A minibinder against the bacterial toxin YdaT domain-containing protein

We start with a helical minibinder of 94 residues, which sits against the helices near the C-terminal end of its target, the bacterial toxin YdaT domain-containing protein. The structures and binding effects described here all come from computation, and none has been measured.

The target sequence, which may be one domain of the protein: MQPLTYQQTSGFSPTAVINRSQTKQAPGHEKIRDAVRAWSAADNQDVVAALIVNEYREQGGGTIDFPDDVSRARQKLFRFLDNKFDSEKYRNNVRELTPAILAVLPLDYRGHLVEQDSFMARLAEMEKELSEAKQAVILNAPRHQKLKEMSEGIVSMFRVDPDLAGPLMAMVTTMLGAI

The starting design: SKKALRKSLKEKFIELMDLLSPVEGAELLNIFFKNPEVQEKIANQERIPSLEIQVDFLEQYLEKHKDEDSEDVQNVRKARKSAKKSLKEARAAQ

Here is the predicted structure of the unmutated complex.
């Protein structure tokens, strides 16, 4: 694997996260599962399941028939969350449960619902692009290629922390003596 | 933490700029600020938070170069004084 990775490092980047529709706020199945798992690990799975199922019923329920017994309801809920066989029906069930889960999920576990994958992907892309930019300068690449790699490096930093845009502009201008 | 991340990003930027000639830096500035995402952010960026980041950035540069008295360092000292004045004025206008 190492030789293939080296051969693909020059300018190659996965485009895992491009989100042009920023009004979609429904978390994915895996994010919901991870949040509920973190909550239940710090508390009790029966308590967590009872809170979720009670809220689901108070919101009007849906197609899922939870047993009255808390232990059996817990087993059913975590079967849907784990979705070990990658079932579309279980994905639909979690989608149906999501409003109830969001209503009862404690604040301490809501961090799982943010686009952490997108941020970590931007960090990984930034480290890759900065390494390529430094290599282009150190190896004295052709001027056009050097500037291209440097601009991609700076843009990747901007995408991680967009608030740096104005300060970066000011710093470069200052260092150039207003050239 | 977000504070630590921002400090690391500023350090990485200073390292890159230290590798460039002034002409290369000017060309990089032109390329970077023609990016539409960058232009949109700058147009909407709140003045006081941006000035606070700028002052901290200038101070971080001057700390790294504290034993130098180059033209670049002198320009950054002037820029820090100007940015601090702008920040004081912006806060007073609030």
């Amino acid at each position: 694997m190492q030789p293939l990775t080296y051969q693909q490092t020059s300018g190659f980047s996965p485009t895992a996260v491009i989100n042009r529709s920023q009004t979609k706020q429904a978390p994915g199945h895996e994010k919901i599962r991870d949040a509920v798992r973190a909550w239940s690990a710090a508390d009790n799975q029966d308590v967590v399941a009872a809170l979720i199922v009670n809220e689901y019923r108070e919101q009007g329920g849906g197609t899922i028939d939870f047993p009255d017994d808390v232990s059996r309801a817990r087993q059913k809920l975590f079967r849907f969350l784990d979705n070990k066989f990658d079932s579309e029906k279980y994905r639909n069930n979690v989608r149906e449960l999501t409003p109830a889960i969001l209503a009862v999920l404690p604040l301490d576990y809501r961090g799982h619902l943010v686009e952490q994958d997108s941020f970590m992907a931007r960090l990984a892309e930034m480290e890759k692009e900065l390494s390529e930019a430094k290599q282009a300068v150190i190896l004295n690449a052709p001027r056009h290629q050097k500037l291209k790699e440097m601009s991609e490096g700076i843009v990747s930093m901007f995408r991680v922390d967009p608030d740096l845009a104005g300060p970066l502009m000011a710093m470069v201008t200052t260092m150039l003596g207003a050239i | 933490s977000k504070k630590a991340l921002r400090k690391s990003l500023k350090e990485k930027f200073i390292e890159l700029m230290d590798l460039l000639s002034p002409v290369e830096g000017a060309e990089l500035l032109n390329i970077f600020f023609k990016n539409p995402e960058v232009q949109e952010k700058i147009a909407n960026q709140e003045r006081i938070p941006s000035l606070e980041i700028q002052v901290d950035f200038l101070e971080q540069y001057l700390e790294k170069h504290k034993d130098e008295d180059s033209e670049d360092v002198q320009n950054v000292r002037k820029a820090r004084k100007s940015a601090k004045k702008s920040l004081k004025e912006a806060r007073a206008a609030q």

Most of the interface is hydrophobic. On the binder's first helix, L9, F13 and L16 lie along a surface that includes the target's M126, L130, M150, I154, M157 and L168. From the second helix, L28, L29 and F32 cover an overlapping stretch between target M150 and V172. The third helix meets target F158 and A165, the fourth lies across target P167, M171 and M175, and the fifth reaches target T174. Salt bridges accompany this packing: binder R6 pairs with target D161 and D163, while binder E15, E24, E27 and E37 pair with target K134, K146, R143 and R159, respectively.

Each variant is made from the running best and compared with it. At first, that is the starting design.

1. We begin with L28->R, on the binder's second helix, and the variant is predicted to bind more weakly. The leucine rests against target M150, S151 and I154, a largely nonpolar patch. With arginine, the binder cannot be placed reliably, so we have no new contacts to examine. A reasonable inference is that burying a charge here is costly, since none of those three residues can neutralize it. We keep L28.

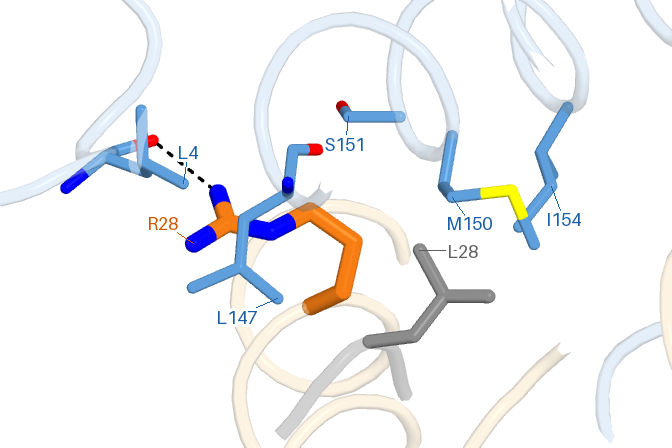
L28->R near target L147, M150, S151 and I154, with the old side chain in gray, the new one in orange and the target's residues in blue. Here and below, any dashes link polar atoms that lie close in one sampled model; only those that persist from model to model count as bonds in the text.

2. Next comes Q54->W, on the fourth helix, which leaves predicted binding about the same. The glutamine lies against target A170, whereas the tryptophan meets target M169. Meanwhile binder F57 loses its packing with target L168 and M171, and binder K41 its packing with target D163. The large ring may simply be trading one set of contacts for another. The running best stays as it is.

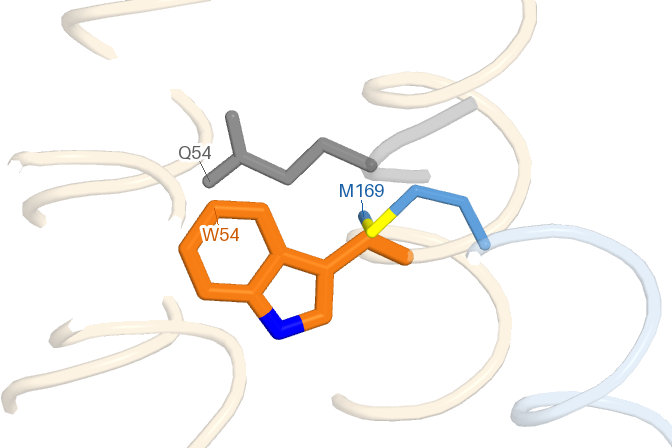
Q54->W beside target M169, with the old binder laid onto the new pose.

3. With K12->L, on the first helix, the design is predicted to bind about as tightly as before. Lysine does two jobs here: its carbon chain lies along target M126 and L130, and its charged tip pairs with target E127. Leucine only grazes target L130 and M157. Elsewhere, binder A26 picks up target L176, while binder L5, L9 and L29 give up some packing. The salt bridge seems dispensable, but replacing it brings no advantage, so K12 stays.

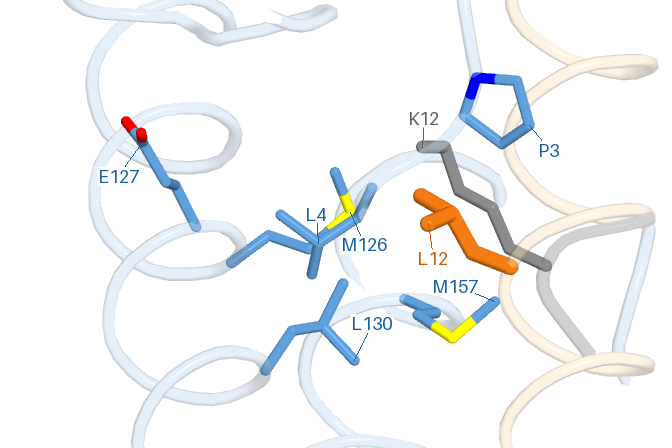
K12->L with target M126, E127, L130 and M157.

4. On the fifth helix, D72->M gives a variant predicted to bind more tightly. The aspartate hardly reaches target M175, while the methionine settles against it. Binder A26 and L29 also gain contact with target L176, although L29 leaves target M169 and binder Y61 leaves target M175. A flexible, nonpolar side chain probably suits this greasy end of the target helix better than a short, charged one that prefers water. This variant becomes the running best.

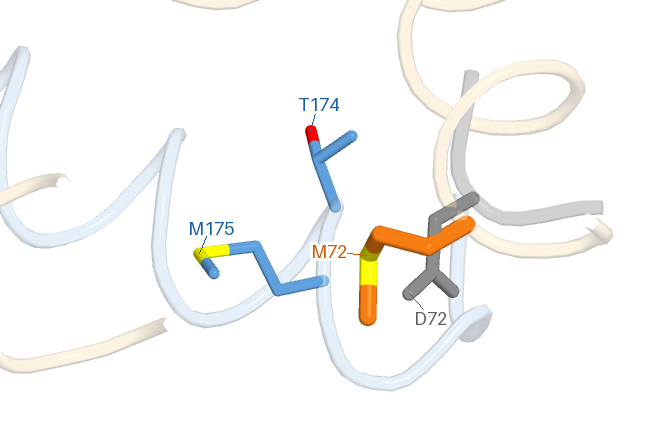
D72->M next to target T174 and M175.

5. Back on the first helix, L16->Q is predicted to weaken binding. In the running best, the leucine contacts target M150. The glutamine contacts both M150 and target L130, so a loss of contact does not explain the result. The likelier cause is chemical: an amide placed between hydrophobic side chains gives up hydrogen bonds to water and finds little to replace them. The substitution is dropped.

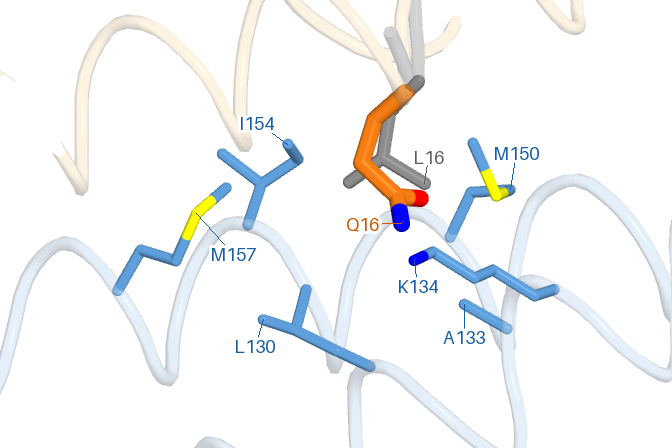
L16->Q among target L130, K134, M150 and I154.

6. This variant combines L9->M on the first helix, E37->M on the third and Q45->T in the loop that follows, and it is predicted to bind far more weakly. Beforehand, binder L9 nestles against target M126, D161 and L164. Binder E37 leans on target F158 and forms a salt bridge with R159, and binder Q45 hydrogen-bonds to the target backbone at D163 and G166. Afterward, there is no trustworthy model of the complex. Methionine cannot make that salt bridge, and threonine may be too short for those hydrogen bonds, but we cannot assign the loss to any one substitution. None is carried forward.

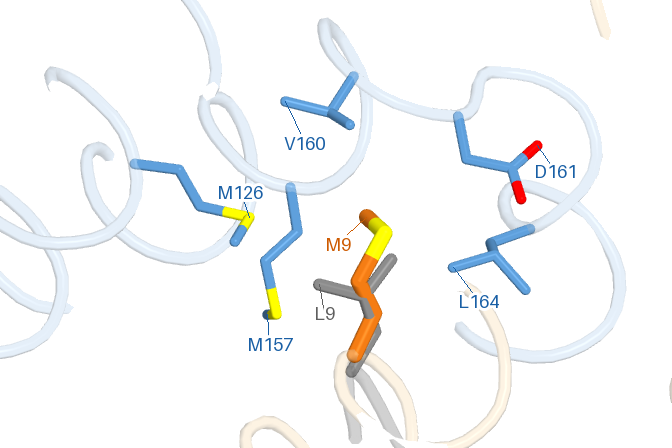
L9->M with target M126, M157, V160, D161 and L164.

7. The substitution V76->A, on the fifth helix, yields a design predicted to bind more tightly. Valine presses against target T174, and alanine only brushes it. Binder R6 gains packing with target D161, but several interactions go, including a salt bridge from binder K2 to target D163 and the hydrogen bond from binder Q45 to target G166. These contacts do not account for the gain. One possibility is that alanine, which favors a helix more than valine does, lets this segment sit more comfortably. A76 joins M72 in the running best.

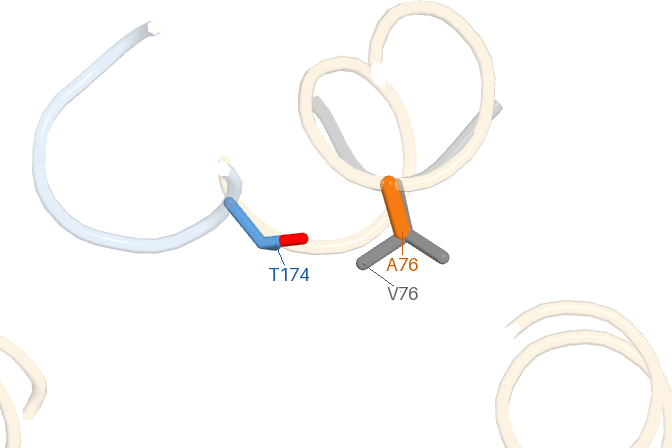
V76->A beside target T174, with the old binder laid onto the new pose.

8. We return to the fourth helix with Q54->V, and the variant is predicted to bind far more weakly. The glutamine now spans target G166 and A170, whereas valine contacts P167 instead. Farther off, binder R6 loses its packing with target D161, and binder L16 loses target L130. Recall that tryptophan is tolerated here in an earlier background, so losing the amide is unlikely to be the whole story. Valine is short and branches close to the backbone, which may fit poorly where these helices meet. We keep Q54.

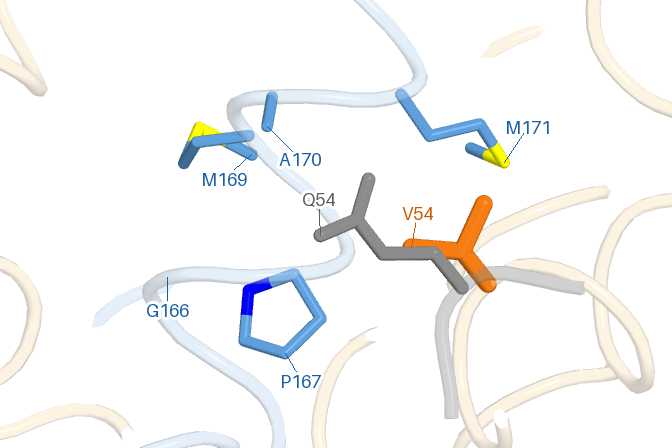
Q54->V near target G166, P167, M169, A170 and M171.

9. Now take G25->L, on the second helix. This variant is predicted to bind far more tightly. Glycine, having no side chain, makes only glancing contact with target M175, while leucine reaches target V172 and L176. Other contacts appear too: binder K10 with target L168, binder L29 with target T173, and binder I53 with target L164. Binder R6 and V38 lose some packing. The natural reading is that leucine fills an empty hydrophobic space, and it may also steady the helix, since glycine leaves a backbone flexible. L25 is carried forward with M72 and A76.

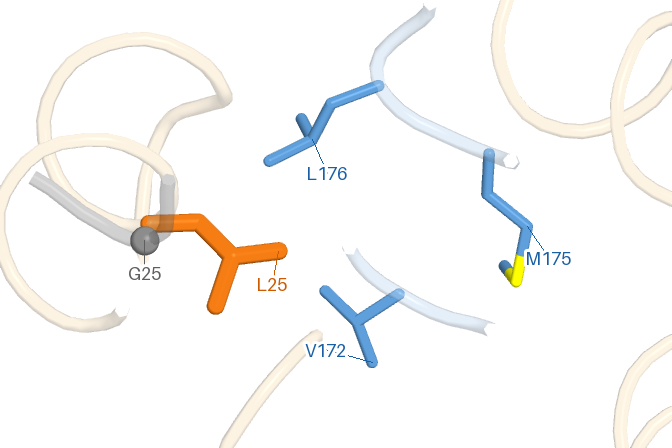
G25->L with target V172, M175 and L176.

10. On the third helix, E40->T makes no appreciable difference to predicted binding. Neither the glutamate nor the threonine holds a consistent contact with the target. That fits a position outside the interface, where a change of size and charge has little to act on. The running best keeps E40.

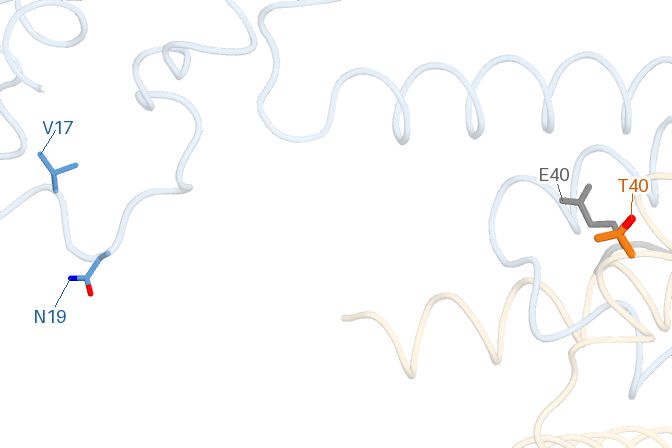
E40->T with target V17 and N19.

11. With L28->P, on the second helix, the binder is predicted to bind more weakly. Leucine sits against target M150 and S151. Proline meets target L147, M150 and I154, but the binder as a whole shifts. Binder F13 loses target M169 and V172, and binder K10 loses target L168, while binder L5, M17 and L20 find new contacts. Proline lacks the backbone hydrogen that a helix uses for bonding, so it may distort this segment. Taken with the arginine variant, this suggests that the position needs to be both nonpolar and comfortable in a helix. L28 stays.

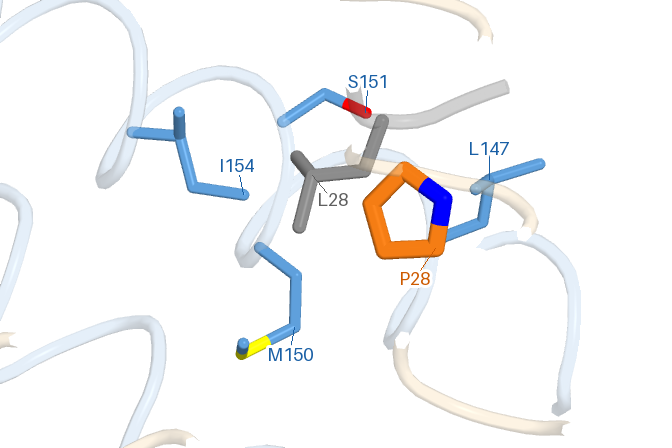
L28->P among target L147, M150, S151 and I154.

12. The variant E71->V, on the fifth helix, is predicted to bind much as the running best does. Both side chains only skim target M175. Compare the neighboring binder position 72, where replacing an acid with a nonpolar residue creates close packing against that same methionine. Added hydrophobicity apparently does little unless the side chain can reach the surface. We retain E71.

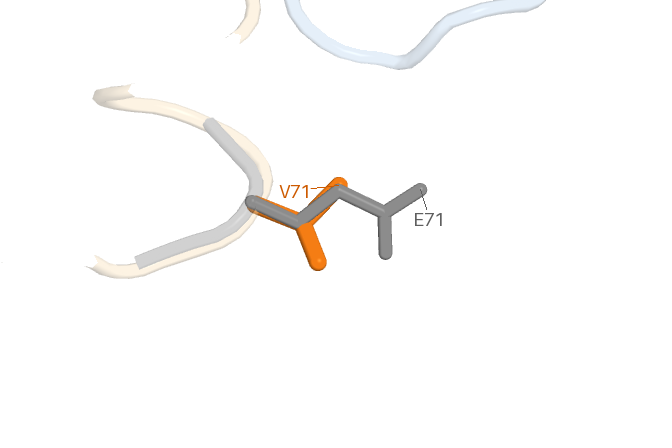
E71->V, with no target residue close enough to be drawn.

13. For L29->I, on the second helix, predicted binding is essentially unchanged. Leucine touches target M169, V172, T173 and L176, and its isomer keeps only M169 and V172. Those may be the contacts that matter most here, particularly as binder L25 also covers target L176. The running best continues with L29.

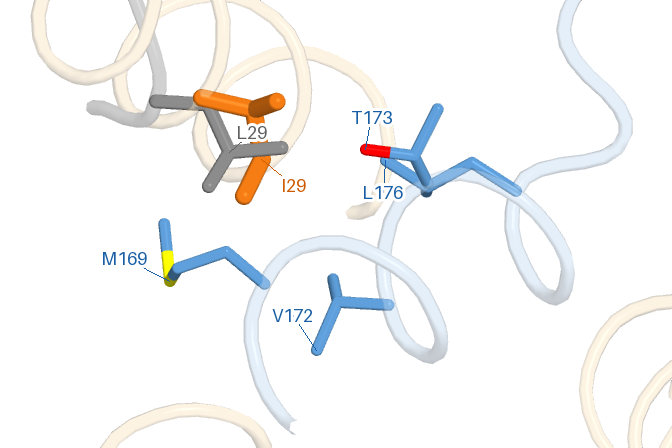
L29->I alongside target M169, V172, T173 and L176.

14. On the fifth helix, N75->I produces a design predicted to bind more weakly. Asparagine both rests on target M175 and hydrogen-bonds to its backbone. Isoleucine keeps the packing and adds target I179, but its side chain cannot make the hydrogen bond. Among other rearrangements, binder L25 loses target L176, and binder M17 moves from target V172 to M175. Backbone carbonyls at the end of a helix often lack partners, so a polar side chain may be worth more here than extra hydrophobic contact. We keep N75.

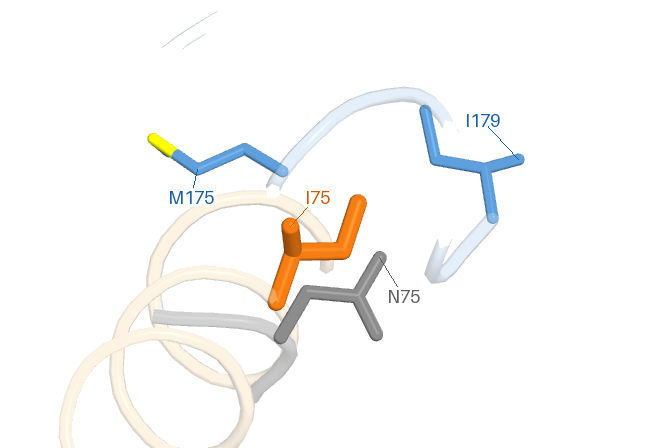
N75->I near target M175 and I179, with the old binder laid onto the new pose.

15. Here K10->L and L16->M on the first helix come together with K41->G on the third, and the variant is predicted to bind more tightly. Binder L10 contacts target L168 as the lysine does, but without the charge. Binder M16 keeps the leucine's contacts with target L130, K134 and M150 and adds I154. Binder K41 lies against target P162 and A165, which glycine only just reaches. Elsewhere, binder V38 regains target F158 and binder S50 meets target P167, while binder Q45 and L58 lose some packing. A better hydrophobic fit along the first helix is plausible, but no variant separates the three substitutions. All are carried forward.

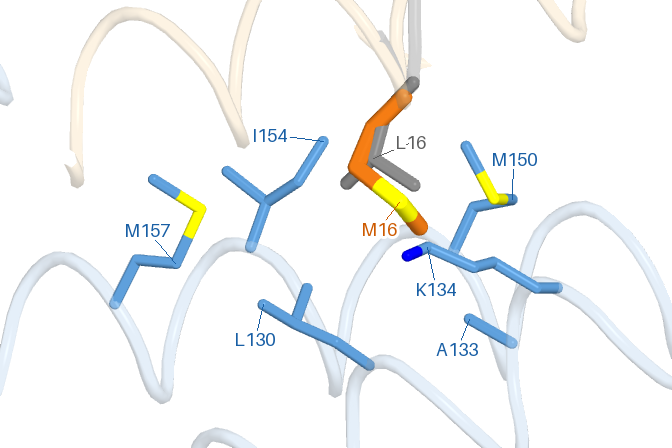
L16->M among target L130, K134, M150 and I154.

That variant is the best design overall. It carries K10->L, L16->M, G25->L, K41->G, D72->M and V76->A, and it is predicted to bind far more tightly than the starting design, with a confidently modelled interface.

The final design: SKKALRKSLLEKFIEMMDLLSPVELAELLNIFFKNPEVQEGIANQERIPSLEIQVDFLEQYLEKHKDEDSEMVQNARKARKSAKKSLKEARAAQ

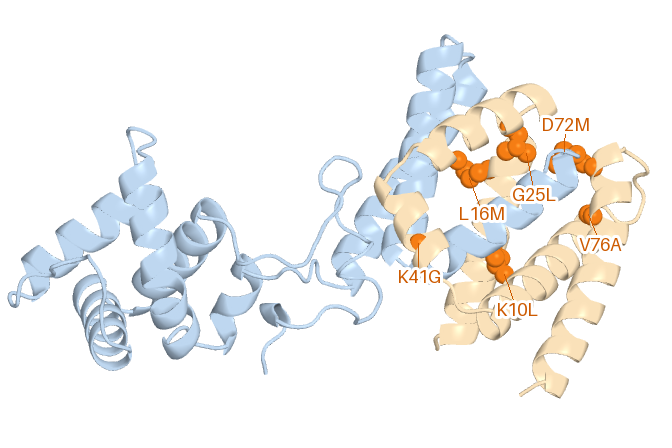
The whole final complex, with the target in pale blue, the binder in pale orange and the side chains that differ from the start as orange spheres.

So what does this target want from a binder? The predictions favor broad nonpolar coverage of its methionine-rich helices. Binder L9, F13, M16, L28, L29, F32, I53 and F57 carry much of that packing, flanked by salt bridges from R6, E15, E24, E27 and E37, though most of these positions are never varied alone. The clearest preference lies around target V172, M175 and L176, where the predictions favor leucine at binder position 25 and methionine at 72. Nearby, they prefer a hydrogen-bonding asparagine at binder position 75 and a small alanine at 76. Binder L10, M16 and G41 are favored as a set, while positions 12, 29, 40 and 71 tolerate the substitutions tried.

As for what to avoid on the binder, the predictions argue against arginine or proline at 28, a polar amide at 16, valine at 54, isoleucine at 75, and the combination of L9->M, E37->M and Q45->T. They favor nonpolar side chains where these reach the target's hydrophobic surface, fit the binder's helices and leave the hydrogen bond to target M175 in place.